Mutating a nanobody against a Bacteroidota aspartate/glutamate racemase family protein

Target, an aspartate/glutamate racemase family protein: MKKIGLVGGMSWVSTMDYYKFINEGINEKLGGLHFGECIIYSLNFSDIQEKGWVNSYELLLHACESLKRSGADALVLPIFL

Starting nanobody binder (both chains numbered sequentially): EVQLVESGGGLVQPGGSLRLSCAASGVTGGRLITGWFRQAPGKGREFVATHFEYRGEGRTNYADSVKGRFTISRDNAGNSVYLQMNSLRAEDTAVYYCLFLIQDPDYPFLFYLYWGQGTQVTVSS

Co-folded model of the target and the binder:
Amino acid sequence: MKKIGLVGGMSWVSTMDYYKFINEGINEKLGGLHFGECIIYSLNFSDIQEKGWVNSYELLLHACESLKRSGADALVLPIFL
Amino acid sequence: EVQLVESGGGLVQPGGSLRLSCAASGVTGGRLITGWFRQAPGKGREFVATHFEYRGEGRTNYADSVKGRFTISRDNAGNSVYLQMNSLRAEDTAVYYCLFLIQDPDYPFLFYLYWGQGTQVTVSS
């Protein structure tokens, strides 16, 4: 399993749900004590709200780049926008 | 798997133009973001231009330093992305990297970021 990058903070509460669901899904498939190695880049919701979503995708891309540079090959993104 | 190959870099005089191309192969999912970053010697990788597309809505964004001079485009099949660079300046000297952020074909929340190997652009007399 490759390291997972999770872009979150939109909201931090929903990010906790995504984190939980990802690990539960991994554990369901692999069993035992298998879970995901992951990094969470939690965006500041105020920056997103202030700029509007159209302007915030640059923040999304920056988060993705940071996660990739940290070795996260698979990125989980909130696509509800 | 997915491979990105840049071309079109080179040496050009100030005020000149270049067109960069990035050809993608192995792409099996939607392309949420395509774009260009650059890295000058001794500096971090800097945003240049992106095209964002989701559910039929598309938007381009440019770094302030290149607005009005650079234009991002792509072919209709979406396998290539281009950067037309006009009115080039010495400060545009950098290695230019294309990137694709590609959605997994089976899991819509899952994405992969790919970078090209880079193409050198040098603006000098």

Every structure and outcome here is a model's prediction of the interface, and none is a laboratory measurement.

1. Q: True or false: Q103→M/L110→W/F111→V strengthens predicted binding. A: False; predicted binding gets weaker. In the binder's CDR3, Q103 has no stable contact, L110 rests against target A74, and F111 lies on target L77 while its backbone hydrogen-bonds to target L75. The variant has no reliable placement. Tryptophan may be too bulky beside this target strand, though no mutation is tested alone.

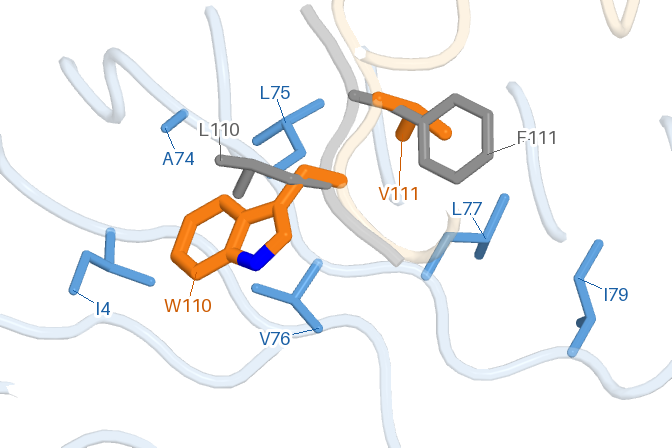
F111→V and L110→W near target A74, L75, V76 and L77, with old side chains gray, new ones orange and target residues blue. These views use one predicted model apiece and draw its polar contacts as dashes; only those that persist from model to model count as bonds in the text.

2. Q: What is the net predicted effect of altering the running best by R59→L/L99→R/L101→R? A: A large net loss in predicted binding. CDR2's R59 touches target V54, while CDR3's L99 and L101 cover target L61 and C64. The model cannot dock the variant convincingly, plausibly because two positive charges now face a nonpolar helix surface.

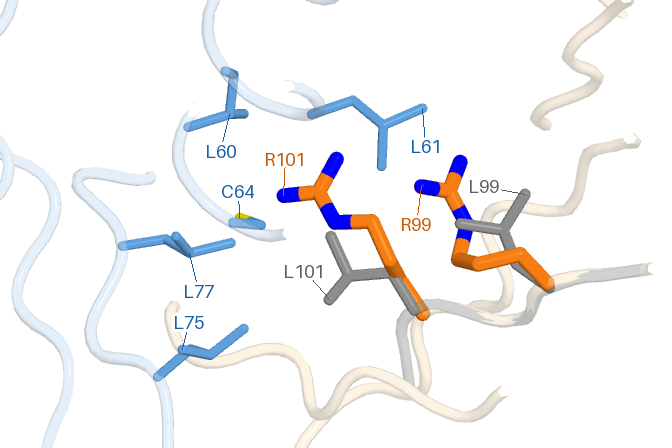
L99→R and L101→R, overlaid on the earlier pose, near target L61 and C64.

3. Q: Should L101→G/F111→L be considered a predicted gain-of-binding variant? A: No, it is predicted to lose binding heavily. Glycine removes the side chain that meets target C64, and leucine replaces the ring on target L77. No dependable pose remains, perhaps because two neighbouring hydrophobic contacts shrink together.

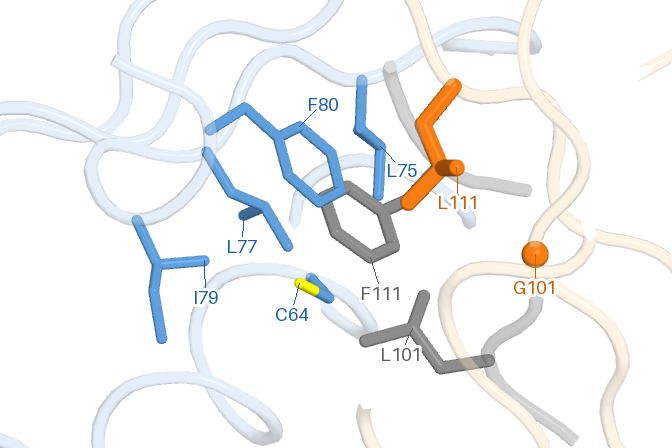
L101→G and F111→L near target C64, L75 and L77.

4. Q: Is I33→W/R59→V likely to make the binder stickier? A: No, predicted binding is about unchanged. In CDR1, W33 keeps isoleucine's contacts with target Y57 and L61 and adds target L60, while V59 still meets target V54. Binder F52 and F109 lose contact with target Y57 and V76 respectively, which may offset the gain.

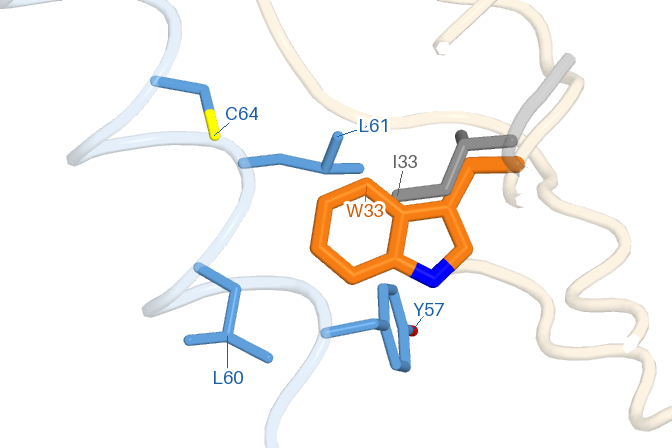
I33→W near target Y57, L60 and L61.

5. Q: Would you expect I33→L/Y112→F to loosen the binder's hold? A: Yes, the predicted hold loosens. I33 sits against target Y57 and L61, and CDR3's Y112 against target D73 and A74. Moving a branch and removing a hydroxyl look mild, yet the variant's placement is uncertain. The contacts do not say why.

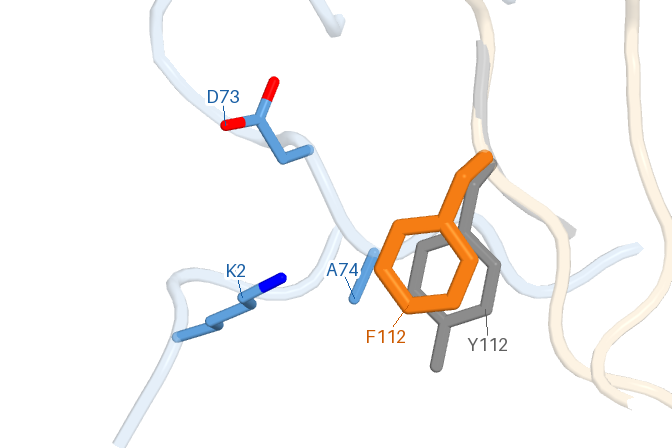
Y112→F near target D73 and A74.

6. Q: Would F52→Y/F111→V/Y112→F be considered affinity-maturing? A: No, predicted affinity stays about flat. In CDR2, Y52 remains on target Y57 and adds a hydrogen bond to the backbone of target V54. V111 keeps the backbone bond to target L75 and touches target L75 and L77; F112 retains tyrosine's contacts. Both are tolerable here, which casts suspicion on their companions in rounds 1 and 5.

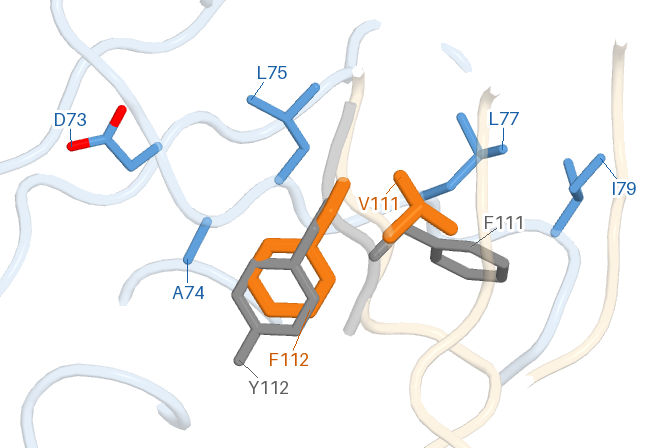
F111→V and Y112→F near target D73, A74, L75 and L77.

7. Q: True or false: R55→N/Y112→L strengthens predicted binding. A: False; predicted binding gets much weaker. CDR2's R55 has no lasting contact, whereas Y112 lies across target D73 and A74. The variant finds no convincing pose. Since phenylalanine is tolerated at 112, the flat ring may matter more than the hydroxyl.

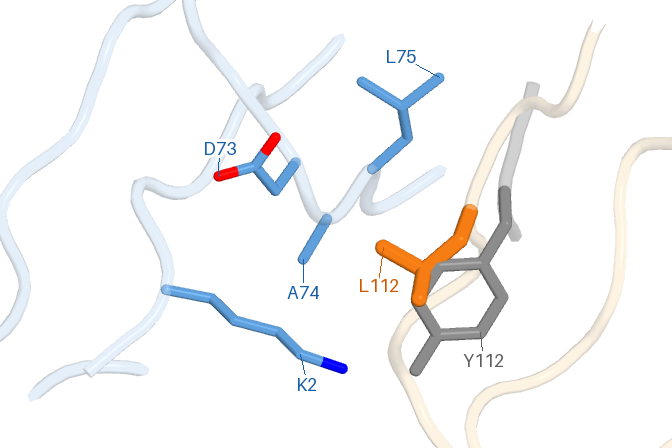
Y112→L near target D73, A74 and L75.

8. Q: What net effect does F52→I/R59→E/L110→I have on predicted binding? A: Essentially none. I52 still meets target Y57, but E59 only grazes target V54, and I110 only brushes target A74 and L75. Binder N61 also loses its hydrogen bond to target Y57. These contacts appear to have some slack.

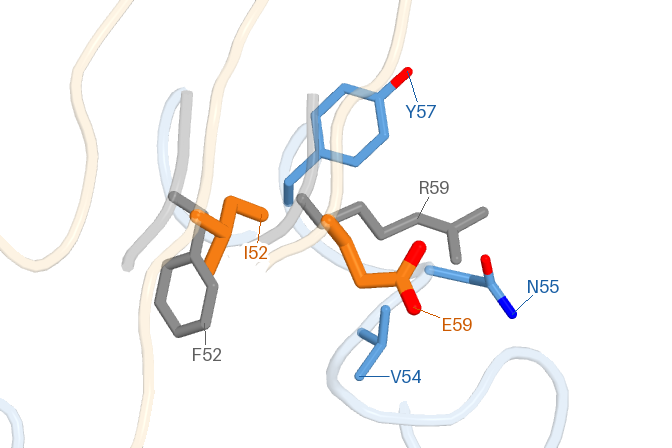
F52→I and R59→E near target V54, N55 and Y57.

9. Q: Should G29→S/R31→F count as a predicted gain-of-binding variant? A: No, predicted binding is roughly neutral. Neither CDR1 position engages the target before or after. Elsewhere, binder F47 and L110 pick up target Y57 and V76 respectively, while binder N61's hydrogen bond to target Y57 and binder W115's contact with target E65 disappear.

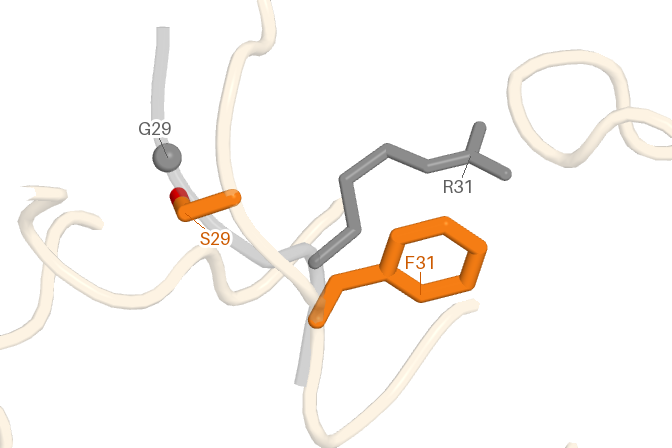
G29→S and R31→F, with no target residue close enough to draw.

10. Q: Is P108→V/L110→Y/F111→L likely to make the binder stickier? A: No, it is predicted to be far less sticky. P108 makes no regular contact but may shape the CDR3 stretch where L110 and F111 meet target A74, L75 and L77. No trustworthy pose emerges. An aromatic at 110 and leucine at 111 each accompany a second loss, so both are suspects.

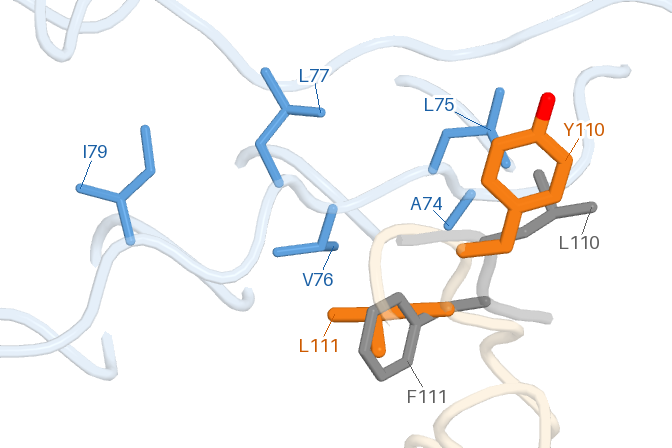
L110→Y and F111→L near target A74, L75, V76 and L77.

11. Q: Would you expect Y54→F/Y112→L to loosen the binder's hold? A: Yes, the predicted hold loosens greatly. CDR2's Y54 only skims target I79, so its hydroxyl seems a smaller loss than the ring on target D73 and A74. As in round 7, the model cannot place a variant carrying L112 with confidence.

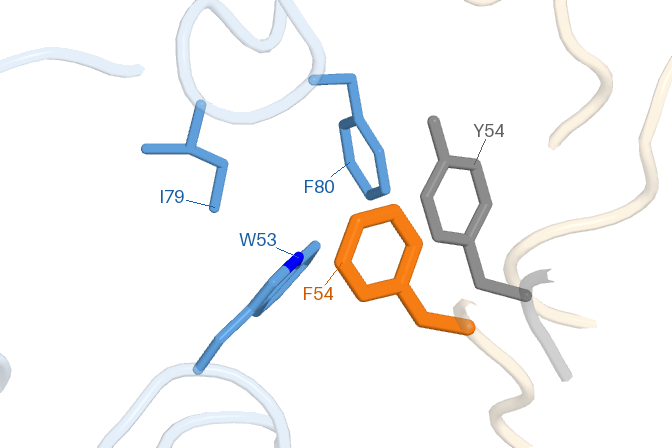
Y54→F near target W53, I79 and F80.

12. Q: Would L110→G/L113→S be considered affinity-maturing? A: No, it erodes predicted affinity. L110 covers target A74, while CDR3's L113 leans on target E65 and K68, hydrogen-bonding to the latter through its backbone. The variant has no settled pose. Glycine and serine probably leave too little nonpolar surface against strand and helix.

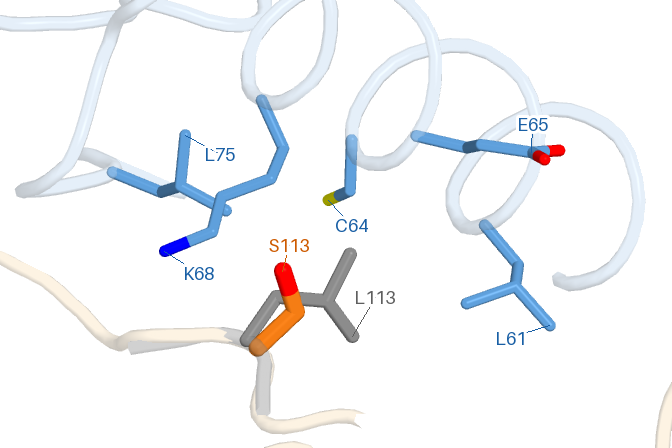
L113→S, overlaid on the earlier pose, near target C64, E65 and K68.

13. Q: True or false: G30→N/R31→P/G58→T strengthens predicted binding. A: True, predicted binding improves, and this becomes the running best. None of these CDR1 and CDR2 positions holds the target before or after. Binder L113 gains target C64, while binder N61 and F109 let go of target Y57 and V76 respectively. The contacts hardly explain the gain; replacing two glycines and adding a proline may stiffen the loops.

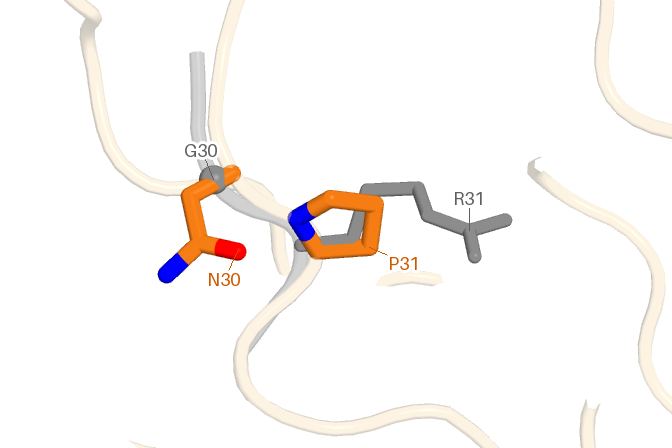
G30→N and R31→P, with no target residue near enough to show.

14. Q: What is the net predicted effect of altering the running best by F111→Y/Y112→N/L113→I? A: A large net loss in predicted binding. F111 now touches target L77 and F80, Y112 target D73 and A74, and L113 target C64 and E65. The variant lacks a credible pose. A hydroxyl among nonpolar residues, a missing ring and a shifted branch could each contribute.

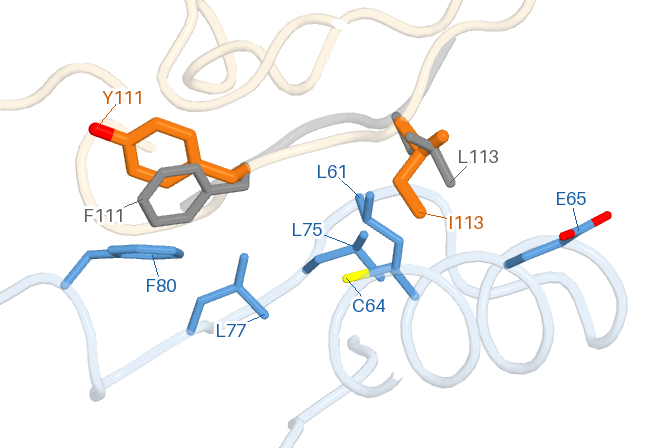
F111→Y and L113→I, overlaid on the earlier pose, near target C64, E65, L77 and F80.

15. Q: Should I33→M/Y112→I be considered a predicted gain-of-binding variant? A: No, it is predicted to lose much of its binding, with no reliable pose. Flexible methionine replaces isoleucine on target Y57 and L61, and the ring on target D73 and A74 goes again. Every nonaromatic residue tried at 112 accompanies a large loss, making that the likelier cause.

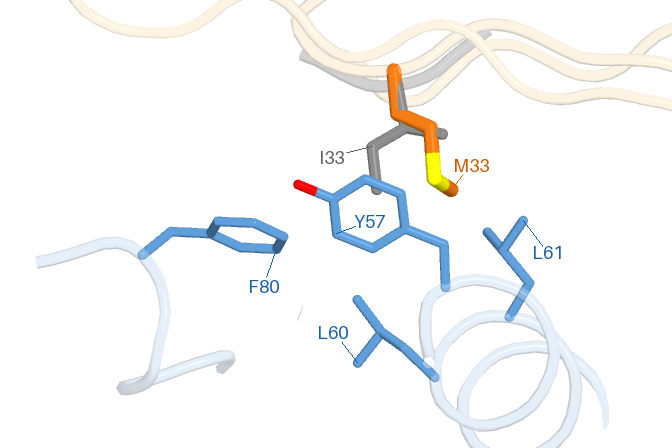
I33→M, overlaid on the earlier pose, near target Y57 and L61.

16. Q: Is F109→I/Y114→W likely to make the binder stickier? A: Yes, it is predicted to be stickier and becomes the running best. In CDR3, I109 keeps phenylalanine's contact with target L81 and adds target V76, but lacks its backbone hydrogen bond to target L77. W114, like tyrosine, only grazes target K68. Added hydrophobic packing may help, though credit cannot be divided.

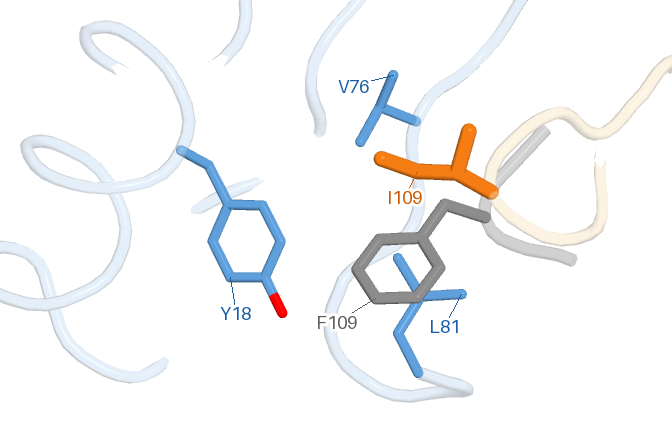
F109→I near target V76 and L81.

17. Q: Would you expect E53→D/I109→F to loosen the binder's hold? A: Yes, the predicted hold loosens greatly. CDR2's position 53 has no stable contact either way. F109 recovers the backbone bond to target L77 and gives up target V76. Binder L113 loses target E65, but three other binder residues gain contacts, so the interface does not explain so large a drop.

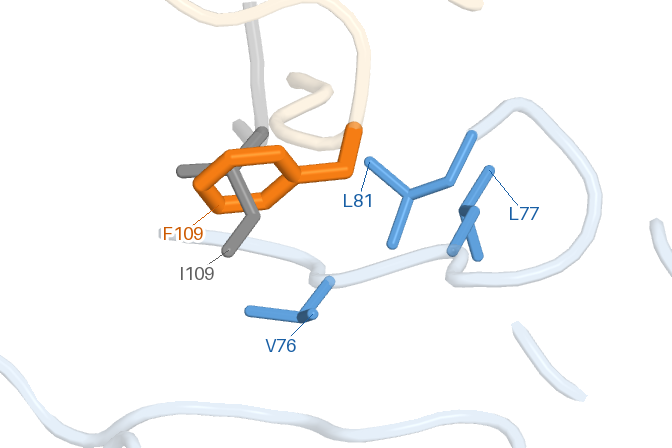
I109→F near target V76, L77 and L81.

18. Q: Would E57→I/I109→F be considered affinity-maturing? A: Yes, it matures predicted affinity and becomes the running best. CDR2's E57 makes no contact, while I57 brushes target V54. F109 makes the same trade as before. Binder T50 gains packing and a hydrogen bond with target Y57, and binder F52 reaches target W53, though three contacts lapse elsewhere. Since rounds 17 and 18 share F109, their contrast points to CDR2, where isoleucine may suit the nonpolar surroundings better than glutamate.

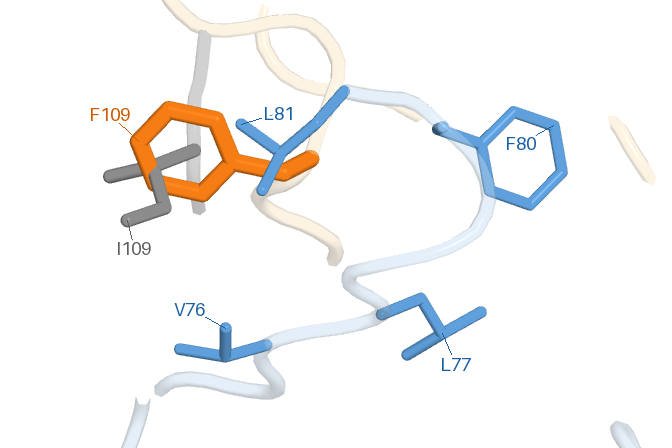
I109→F near target V76, L77, F80 and L81.

19. Q: True or false: R59→K/F111→W/L113→I strengthens predicted binding. A: False; predicted binding gets much weaker. R59 now lies on target V54 and Y57 and hydrogen-bonds to target N55, F111 meets target L77 and F80, and L113 touches target C64. The variant cannot be placed reliably. Lysine has less reach, tryptophan may crowd the site, and I113 repeats from round 14, but none is isolated.

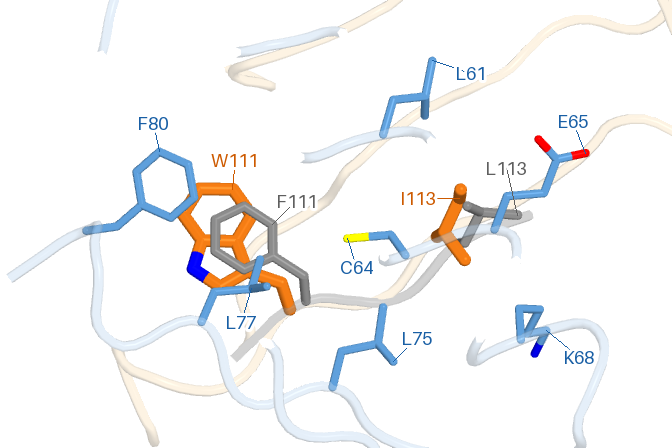
F111→W and L113→I near target C64, K68, L77 and F80.

The overall best comes from round 18 and carries G30→N/R31→P/E57→I/G58→T/Y114→W, with F109 restored. It is predicted to bind far better than the start, through a confidently modelled interface.

Final nanobody: EVQLVESGGGLVQPGGSLRLSCAASGVTGNPLITGWFRQAPGKGREFVATHFEYRGITRTNYADSVKGRFTISRDNAGNSVYLQMNSLRAEDTAVYYCLFLIQDPDYPFLFYLWWGQGTQVTVSS

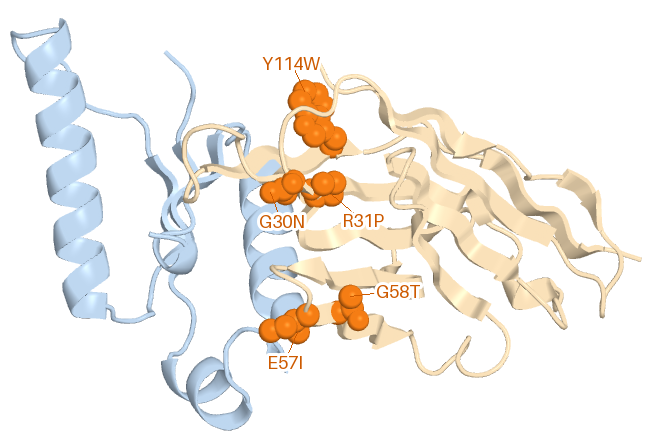
The final complex, with the target pale blue, the binder pale orange and side chains that differ from the start as orange spheres.

The predictions favor a binder whose CDR3 runs along target D73 to L77, with backbone hydrogen bonds from binder F109 to target L77 and binder F111 to target L75. In that stretch they favor phenylalanine or isoleucine at 109, leucine or isoleucine at 110, phenylalanine at 111 (valine is tolerated once) and an aromatic ring at 112. On the target helix, they favor nonpolar binder I33, F37 and L99 against target L61, and binder L101 and L113 against target C64. Around target W53, V54 and Y57, CDR2 supplies the rings of F52 and Y54, a hydrogen bond from T50 and the long arm of R59, although 52 and 59 accept some substitution.

Because mutations always come in groups, the warnings are inferences. The predictions disfavor charge at binder 99 and 101, glycine at 101, glycine or large rings at 110, leucine, tyrosine or tryptophan at 111, nonaromatic residues at 112, and serine or isoleucine at 113. They favor preserving this largely hydrophobic core while varying the loop positions around it.